# Reading a minibinder interface, side chain by side chain

Our target is a bacterial DUF1330 domain-containing protein.

Here is its sequence: MGRMTGSEVRMPGALFMSQETHRYEILIGMRVDDEDGYKRYRAGMTPILESMGGSFRYDMRVSELLKGEATDPFNRLFLMSFPDQATSERFFSDPGYQAVKRAHFVDSVRSYTEIARI

And here is the minibinder we start from: NDFLWLPPRLIAVISPSPAEIFRRADETEARYEPFRRLFRLQVIFFRVEGPDGSTQYALVIIVRRRVRRQNQ

Modelled complex:
Amino acid sequence: MGRMTGSEVRMPGALFMSQETHRYEILIGMRVDDEDGYKRYRAGMTPILESMGGSFRYDMRVSELLKGEATDPFNRLFLMSFPDQATSERFFSDPGYQAVKRAHFVDSVRSYTEIARI
Amino acid sequence: NDFLWLPPRLIAVISPSPAEIFRRADETEARYEPFRRLFRLQVIFFRVEGPDGSTQYALVIIVRRRVRRQNQ
């Protein structure tokens, strides 16, 4: 069983944010250099994402990283949420998504890190 | 004789008080310290900018647990 969320295990005394969802989620830290280009990327890719049942959660603009082991300072942190892992693979391989990524993502985003898959 | 990694869990806290965030991080790390052979914590602490320009502080802790296959 390939579940990535914490519904299978409860941690002692820990706060629990996503345990009630049976979804595949990717926590991403990202360094965006061109905010306008990134907005165009989000506008193009979000309808494709949503058509596959995907969504964004905890979408935050980071002004300063204060503690962490990441070597690249990121200024965006968010979860991408999918019904399952296979759907995530289909989304990232989707030709429409790839076209949006080539048009807007490559020139707008300096780097990104998949911090965790949940 | 291997370990299995269970799906990680997130703890997320947002507060205007950086002292509150530091306290929450310290408390969480202390709680898991006796279990450090089974748990690995990745702590990310950062400042976020609200839509109105306000400053908030966020703590994200990724809790990874492993179980021993031969722990019989």
């Amino acid at each position: 069983m390939g579940r990535m969320t914490g519904s299978e295990v409860r941690m002692p005394g820990a706060l629990f944010m996503s345990q009630e969802t049976h979804r595949y989620e990717i926590l991403i830290g990202m360094r965006v250099d061109d905010e306008d280009g990134y907005k165009r990327y989000r506008a193009g890719m979000t309808p494709i994402l949503e058509s596959m049942g995907g969504s964004f959660r905890y979408d935050m603009r980071v002004s300063e990283l204060l503690k962490g082991e990441a070597t690249d300072p990121f200024n965006r942190l968010f979860l991408m949420s999918f019904p399952d892992q296979a759907t995530s693979e289909r989304f990232f391989s989707d030709p429409g998504y790839q076209a949006v990524k080539r048009a807007h993502f490559v020139d707008s985003v300096r780097s990104y890190t998949e911090i965790a898959r949940i | 004789n291997d370990f299995l990694w269970l799906p990680p869990r997130l703890i997320a806290v947002i507060s205007p008080s950086p002292a509150e965030i530091f306290r929450r991080a310290d408390e969480t790390e202390a709680r898991y310290e006796p279990f450090r052979r089974l748990f690995r914590l990745q702590v990310i602490f950062f400042r976020v900018e609200g839509p109105d320009g306000s400053t908030q502080y966020a703590l994200v802790i990724i809790v990874r647990r492993r179980v021993r296959r031969q722990n019989q």

All the structures and outcomes here are computed, not measured, so real binding may differ.

## The binder's second strand

We begin with R31L/R47N/Y57L. On the binder's helix, R31 has no lasting contact with the target. R47, on the second strand, makes backbone hydrogen bonds with target S63 and E64 and a salt bridge with E64. Y57, on the third strand, rests against target L66.

If these swaps go ahead, the starting design is predicted to remain the better binder, so it stays as our working design. The candidate cannot be placed reliably on the target. Losing the arginine and tyrosine contacts could explain that, but we cannot single out one swap.

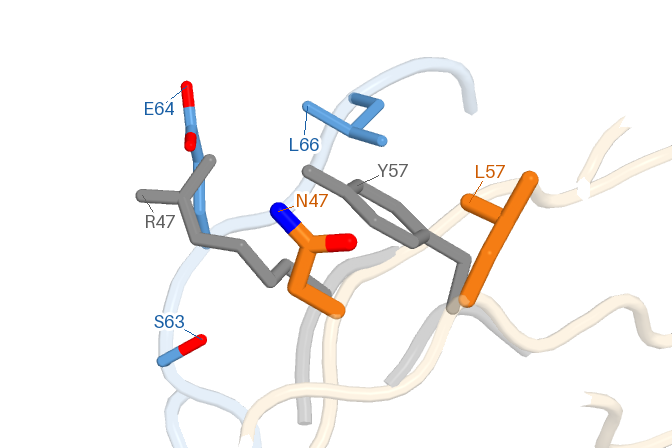
R47N/Y57L beside target S63, E64 and L66, with old side chains in gray, new ones in orange and target residues in blue. Each close-up shows one of several predicted models, with close polar atoms joined by dashes; the text counts only contacts that most of the models share.

Now take V48I. Binder V48 sits on the second strand, against target M60, R61 and V62. With isoleucine introduced, predicted binding improves, and I48 enters the working design. It touches the same residues, while binder R9, A12 and E29 lose contacts with target G6, M17 and K67, respectively. The extra carbon may fit a little more snugly in this particular design, though the contacts do not really explain the gain.

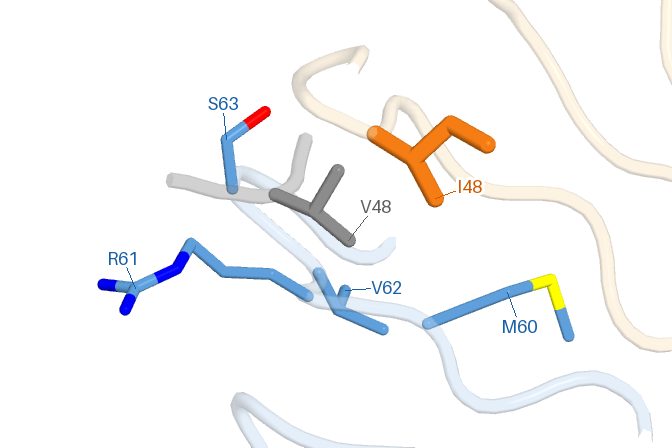
V48I with target M60, R61, V62 and S63.

Next door we have E49R. Binder E49 pairs its backbone with that of target R61. The expected change in binding is a decrease, so we keep the glutamate. Arginine preserves the backbone bond, which points us toward the side chain: a positive charge next to the target's own arginine probably brings repulsion.

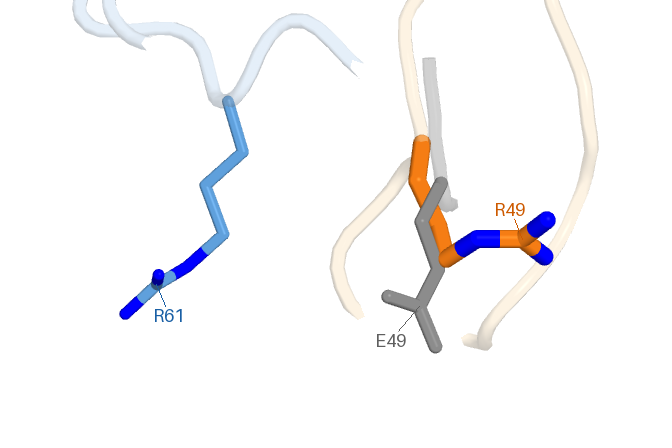
E49R opposite target R61.

Back along the strand, consider F45I. Binder F45 lies against target L66 and K67 and hydrogen-bonds with their backbone. The computed verdict is a gain, and we carry I45 forward. Isoleucine keeps those interactions, but the binder shifts, and its P8 and I62 come away from target I118 and L27, respectively. Isoleucine branches at the beta carbon, a shape that favors strands, and it may sit more comfortably here than a broad ring.

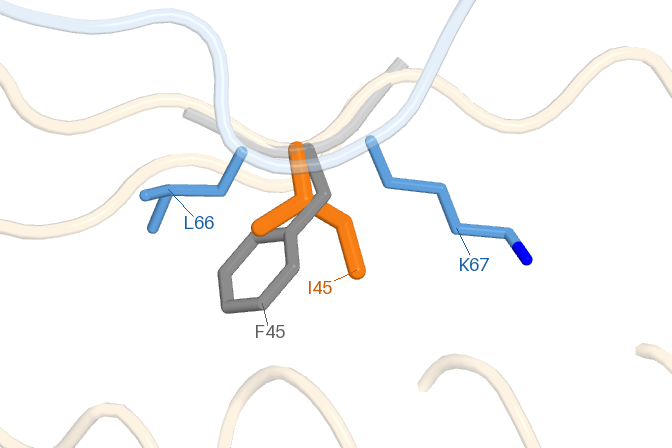
F45I alongside target L66 and K67.

Our next candidate is V13L/F46Y/I48Q. Binder V13, on the first strand, only grazes target G13 and A14. F46 nestles among target M60, V62, L65 and L77, and I48 covers target M60, R61 and V62.

With these swaps made, the working design is expected to bind better than the candidate, so we take none of them. Binder L13 now meets target G13, and I62 regains target L27. But Y46 loses target M60, Q48 hardly reaches the target, and in the shifted pose E49 loses its backbone bond to target R61. Adding polar groups over a greasy patch is a plausible cause, although the swaps are not tested separately.

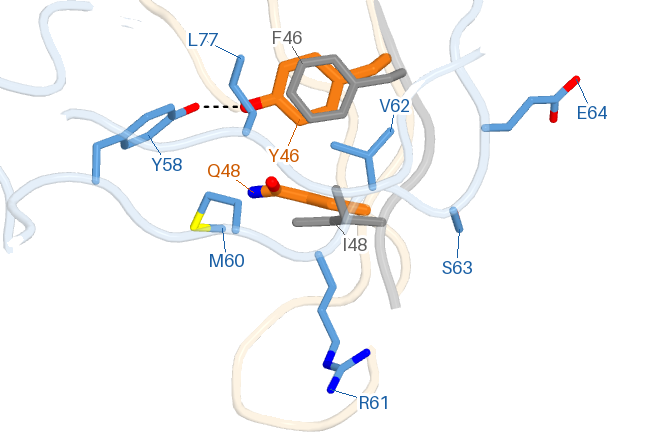
F46Y/I48Q among target residues including M60, R61, V62 and L77.

## The first strand and the helix

Let's move to A12I. Binder A12, on the first strand, makes only glancing contact with target V9, R10 and G13 through L15. Put isoleucine there, and modelled binding strengthens, so I12 joins the working design. The pose adjusts, I12 settles against target Y58, and binder R47 picks up target L66. The likely reason is reach: a larger nonpolar side chain can cover an aromatic surface that alanine's methyl group cannot get to.

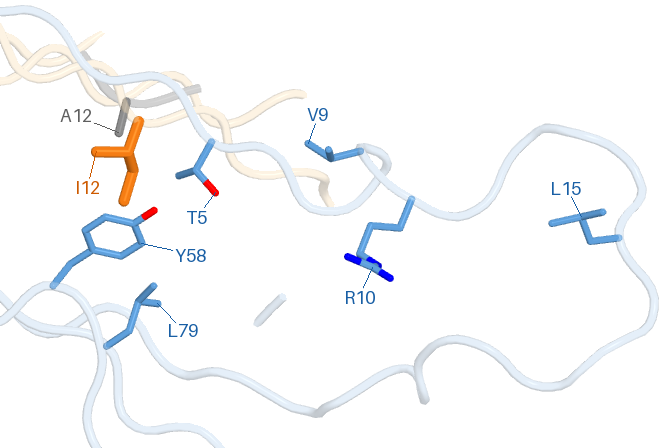
A12I with target V9, R10, L15, Y58 and L79.

What about R9K? In the working design, binder R9 leans on target E8 and forms a salt bridge with it. We see essentially no change in predicted binding, and R9 stays. Lysine keeps the charge yet finds no lasting partner, which suggests that this salt bridge contributes little.

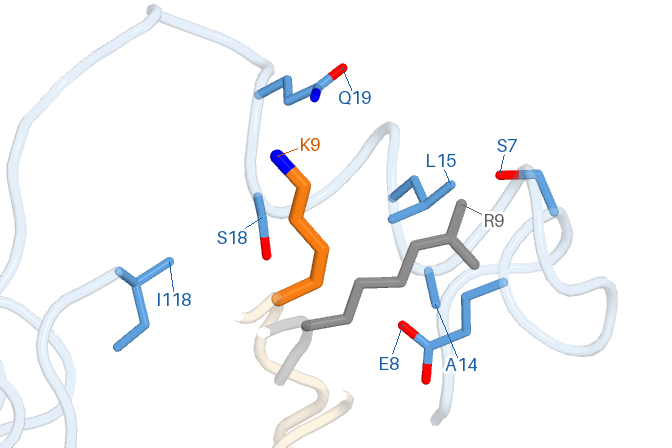
R9K and its target surroundings, including S7, E8, L15 and I118.

Farther along the first strand comes S15E. Binder S15 has no regular contact with the target. The computed verdict is neutral, and we keep serine. Glutamate finds no partner either, so the position probably lies outside the binding surface. Binder R47 also slips off target L66, at no apparent cost.

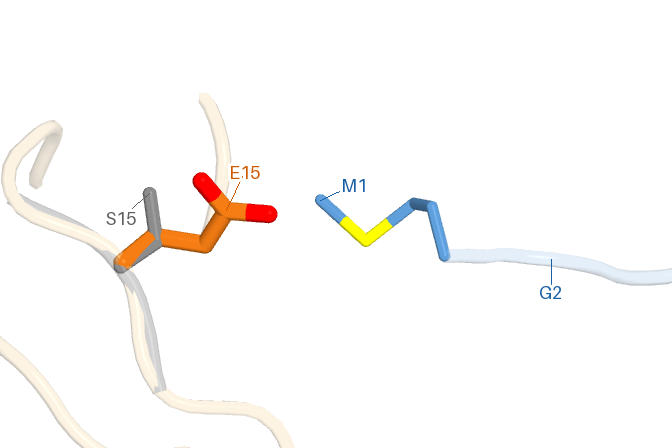
S15E with target M1 and G2.

Over on the helix, we try F22Y. Binder F22 rests against target L66. If this swap goes ahead, the candidate is predicted to match the working design, which stays as it is. Tyrosine only brushes L66. Perhaps that matters little because binder I45 and Y57 also cover this leucine.

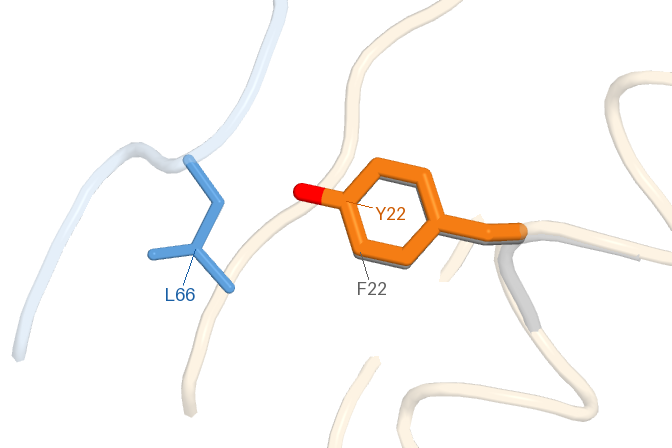
F22Y near target L66, with the earlier binder overlaid on the new pose.

## The strand pairing and its outskirts

Now consider I48K/E49Q/R64E. Binder I48 contacts target M60, R61 and V62, and E49 pairs with the backbone of target R61. R64, on the binder's third strand, by now only skims target I115 and A116.

With these swaps introduced, binding is expected to stay about the same, and we leave them behind. K48 retains only M60, Q49 keeps the backbone bond, and E64 has no stable contact. The binder also moves, bringing its I44 onto target I115 and its I62 onto target L27. Those additions may offset the losses, and lysine's long hydrocarbon stem may partly stand in for isoleucine.

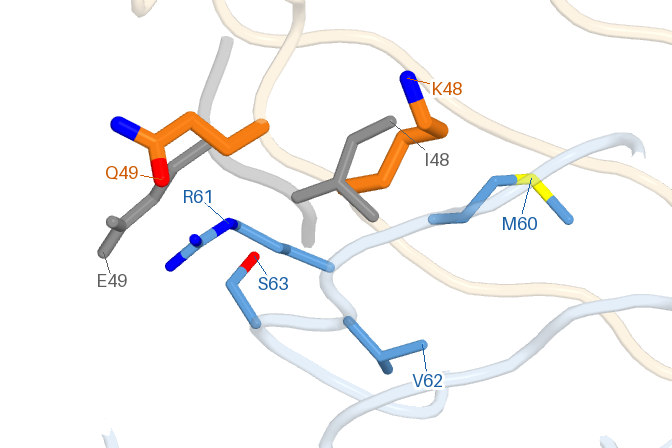
I48K/E49Q across from target M60, R61, V62 and S63.

Here is R47K. Binder R47 hydrogen-bonds through its backbone to target S63 and E64, lies against E64 and L66, and forms a salt bridge with E64. The predicted change in binding is negligible, so arginine remains. In a shifted pose, lysine keeps everything except the salt bridge. We can infer that backbone pairing and a long side chain's packing count for more here than that charge pair.

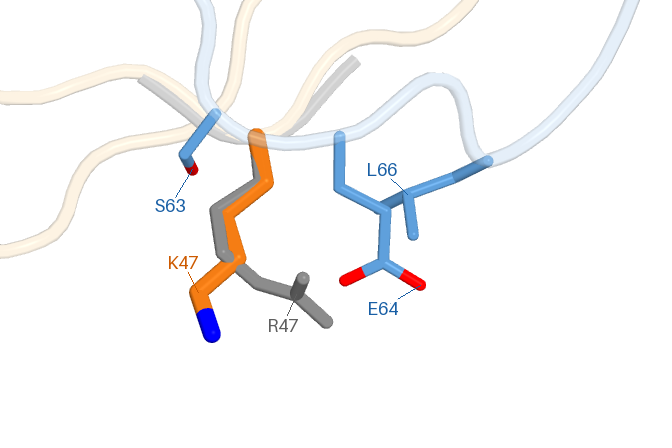
R47K beside target S63, E64 and L66.

Next is P16D, in a binder loop where the proline has no persistent contact with the target. The modelled result is a draw, and P16 stays. Aspartate does not engage the target either, which probably explains the indifference. The pose does move, and binder E29 forms a salt bridge with target K67, without evident benefit.

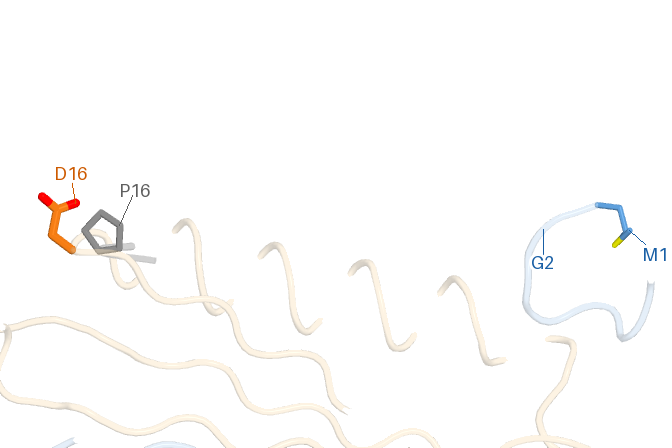
P16D with target M1 and G2.

With I48V we return to the starting residue, replacing the isoleucine that lies over target M60, R61 and V62. If we make this swap, the candidate is expected to bind about as well as the working design, so I48 is retained. Valine holds M60 and V62, and as the binder shifts, its A58 reaches target M60.

Remember that isoleucine beat valine earlier. Since then we have added I45 and I12, so its advantage seems to depend on the rest of the interface.

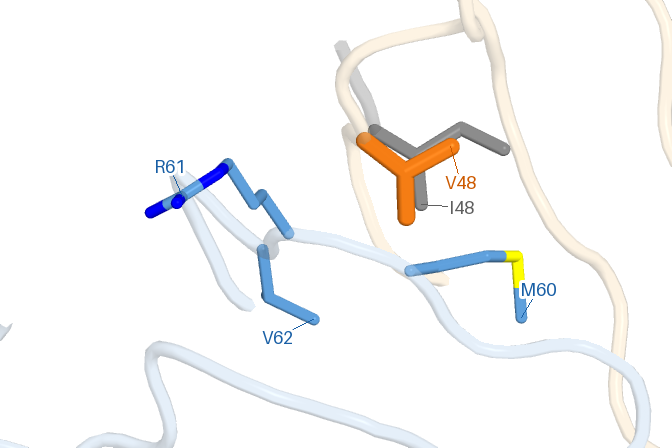
I48V facing target M60, R61 and V62.

On the first strand, try P8Y. Binder P8 is only just in contact with target R117 and I118. With tyrosine in place, predicted binding holds roughly level, and we keep proline. The large ring merely grazes I118, while neighboring binder P7 settles onto that residue as the pose changes. Position 8 seems to have no pocket to fill.

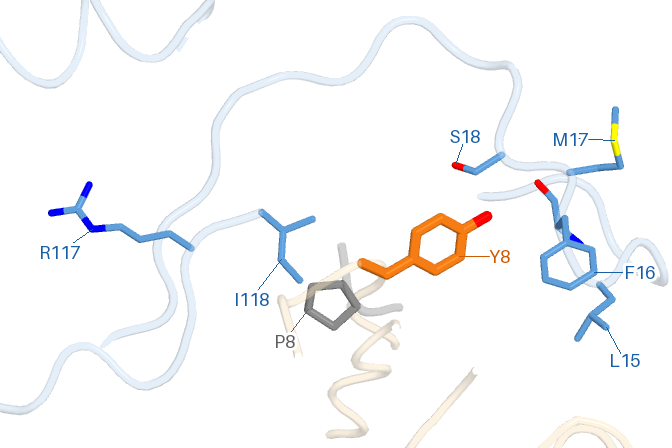
P8Y with target L15 through S18, R117 and I118.

Now for E49M, where the binder's glutamate pairs its backbone with target R61. The computed effect on binding is close to none, and E49 stays. Methionine makes the same backbone bond. Put that beside the glutamine and arginine candidates, and a reading emerges: a negative charge appears optional here, while a positive one is unwelcome.

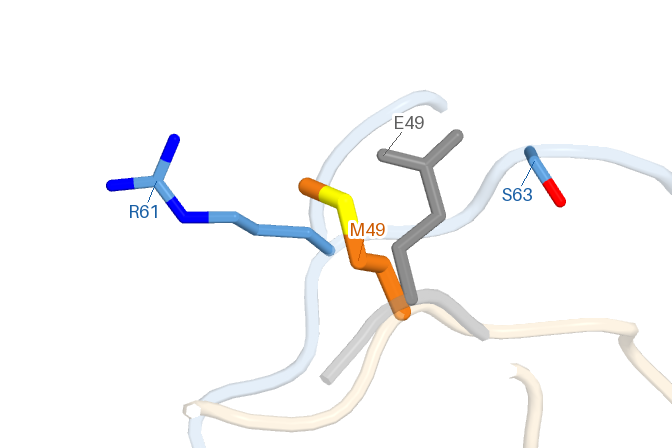
E49M beside target R61 and S63.

## Around target K67

I45F restores another starting residue. Binder I45 sits against target L66 and K67 and pairs with their backbone. The predicted verdict is a loss, so isoleucine keeps its place. Phenylalanine makes the same local contacts, but the binder moves, its V43 leaving target K67 as its I62 gains target L27. The comparison now favors isoleucine in both directions, plausibly because the compact, branched side chain lets this stretch of strand seat better.

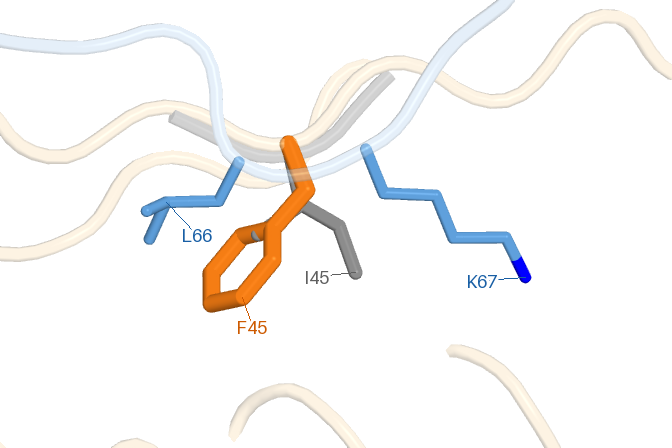
I45F against target L66 and K67.

Close by on the same strand is V43W. Binder V43 lies against target K67. If this swap goes ahead, the working design is predicted to be the better binder by a wide margin, and we keep valine. The pose shifts, and tryptophan, for all its size, scarcely touches target K67 and G68. Valine probably fits against the hydrocarbon part of the lysine in a way that a bulky indole cannot.

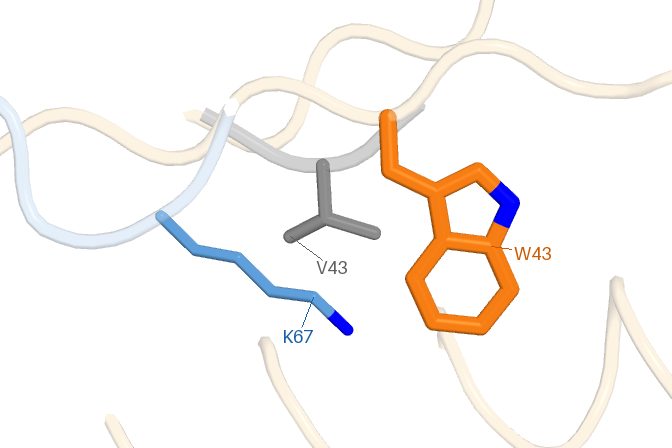
V43W next to target K67.

## Toward target L79, I115 and I118

Take R9A/L10S/I48W. Binder R9 has its salt bridge with target E8, L10 contacts target L79 and I118, and I48 spans target M60, R61 and V62.

When these swaps are introduced, modelled binding stays about where it is, and the working design is unchanged. A9 and S10 only brush target T5, and W48 holds just M60. In the altered pose, binder I44 gains target I115 while R47 loses target L66. You might expect a penalty for removing the leucine. The tryptophan or the I115 contact may compensate, but the contacts do not settle it.

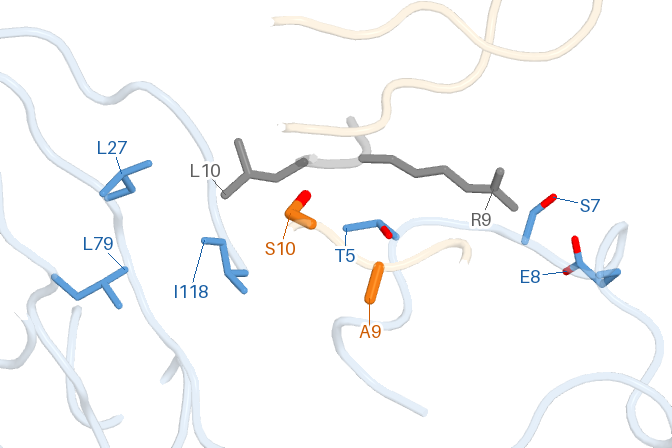
R9A/L10S with target T5, S7, E8, L27, L79 and I118.

Now consider P8V/F22W/I44F. Binder P8 skims target R117 and I118, and F22 rests on target L66. I44, on the binder's second strand, makes only faint contact with target L65, K67 and I115.

The expected change in binding is an increase, and all three swaps enter the working design. F44 sits against target I115, W22 lies on target K67, and V8 just grazes target I118. As the binder shifts, its P7 takes over from L10 on target I118, and its I62 meets target L27. Phenylalanine may bridge a gap that isoleucine leaves open, and tryptophan offers a broad face to the lysine, but the credit belongs to the combination.

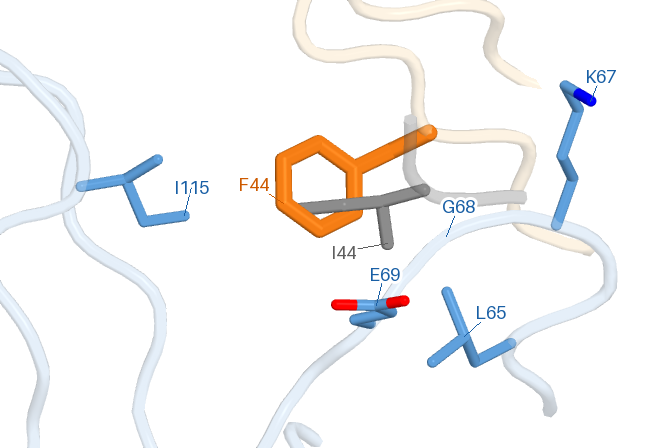
I44F among target L65, K67, G68, E69 and I115.

## The whole interface

That candidate is our best overall. It carries P8V/A12I/F22W/I44F/F45I/V48I, its interface is modelled with confidence, and it is predicted to bind far better than the start.

Here is its sequence: NDFLWLPVRLIIVISPSPAEIWRRADETEARYEPFRRLFRLQVFIFRIEGPDGSTQYALVIIVRRRVRRQNQ

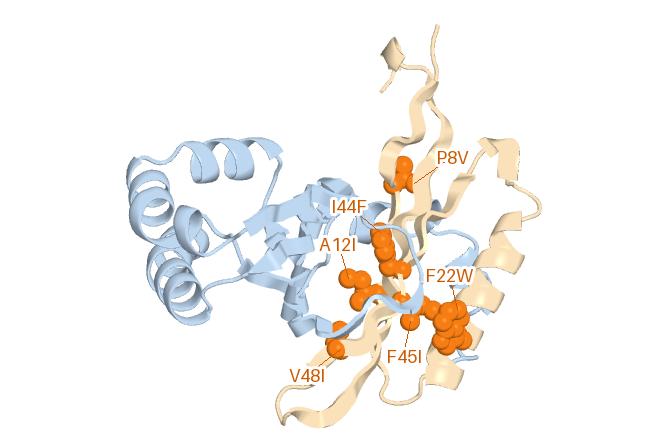
The final complex, with the target in pale blue, the binder in pale orange and side chains that differ from the start as orange spheres.

So what does this target want? The predictions favor a binder strand that pairs with the target's stretch from R61 to K67, through the backbone of binder positions 45, 47 and 49. Along that strand they favor a compact valine at 43 and isoleucine over phenylalanine at 45. F46 occupies the hydrophobic patch of target V62, L65, F74 and L77. Either arginine or lysine serves at 47. Position 48 is fairly forgiving in the candidates that keep it against target M60, and 49 can be acidic or neutral.

Around that strand, the predictions favor nonpolar reach: isoleucine at binder 12 for target Y58 and, as part of a combination, aromatic rings at 22 and 44 for target K67 and I115. The single swaps at binder 8, 9, 15 and 16 make little computed difference, and individual salt bridges seem to count for little.

What the predictions disfavor is a bulky ring at binder 43 or 45, a positive charge at 49 beside target R61 and, less certainly, making 46 and 48 more polar together or trimming 47 and 57 together.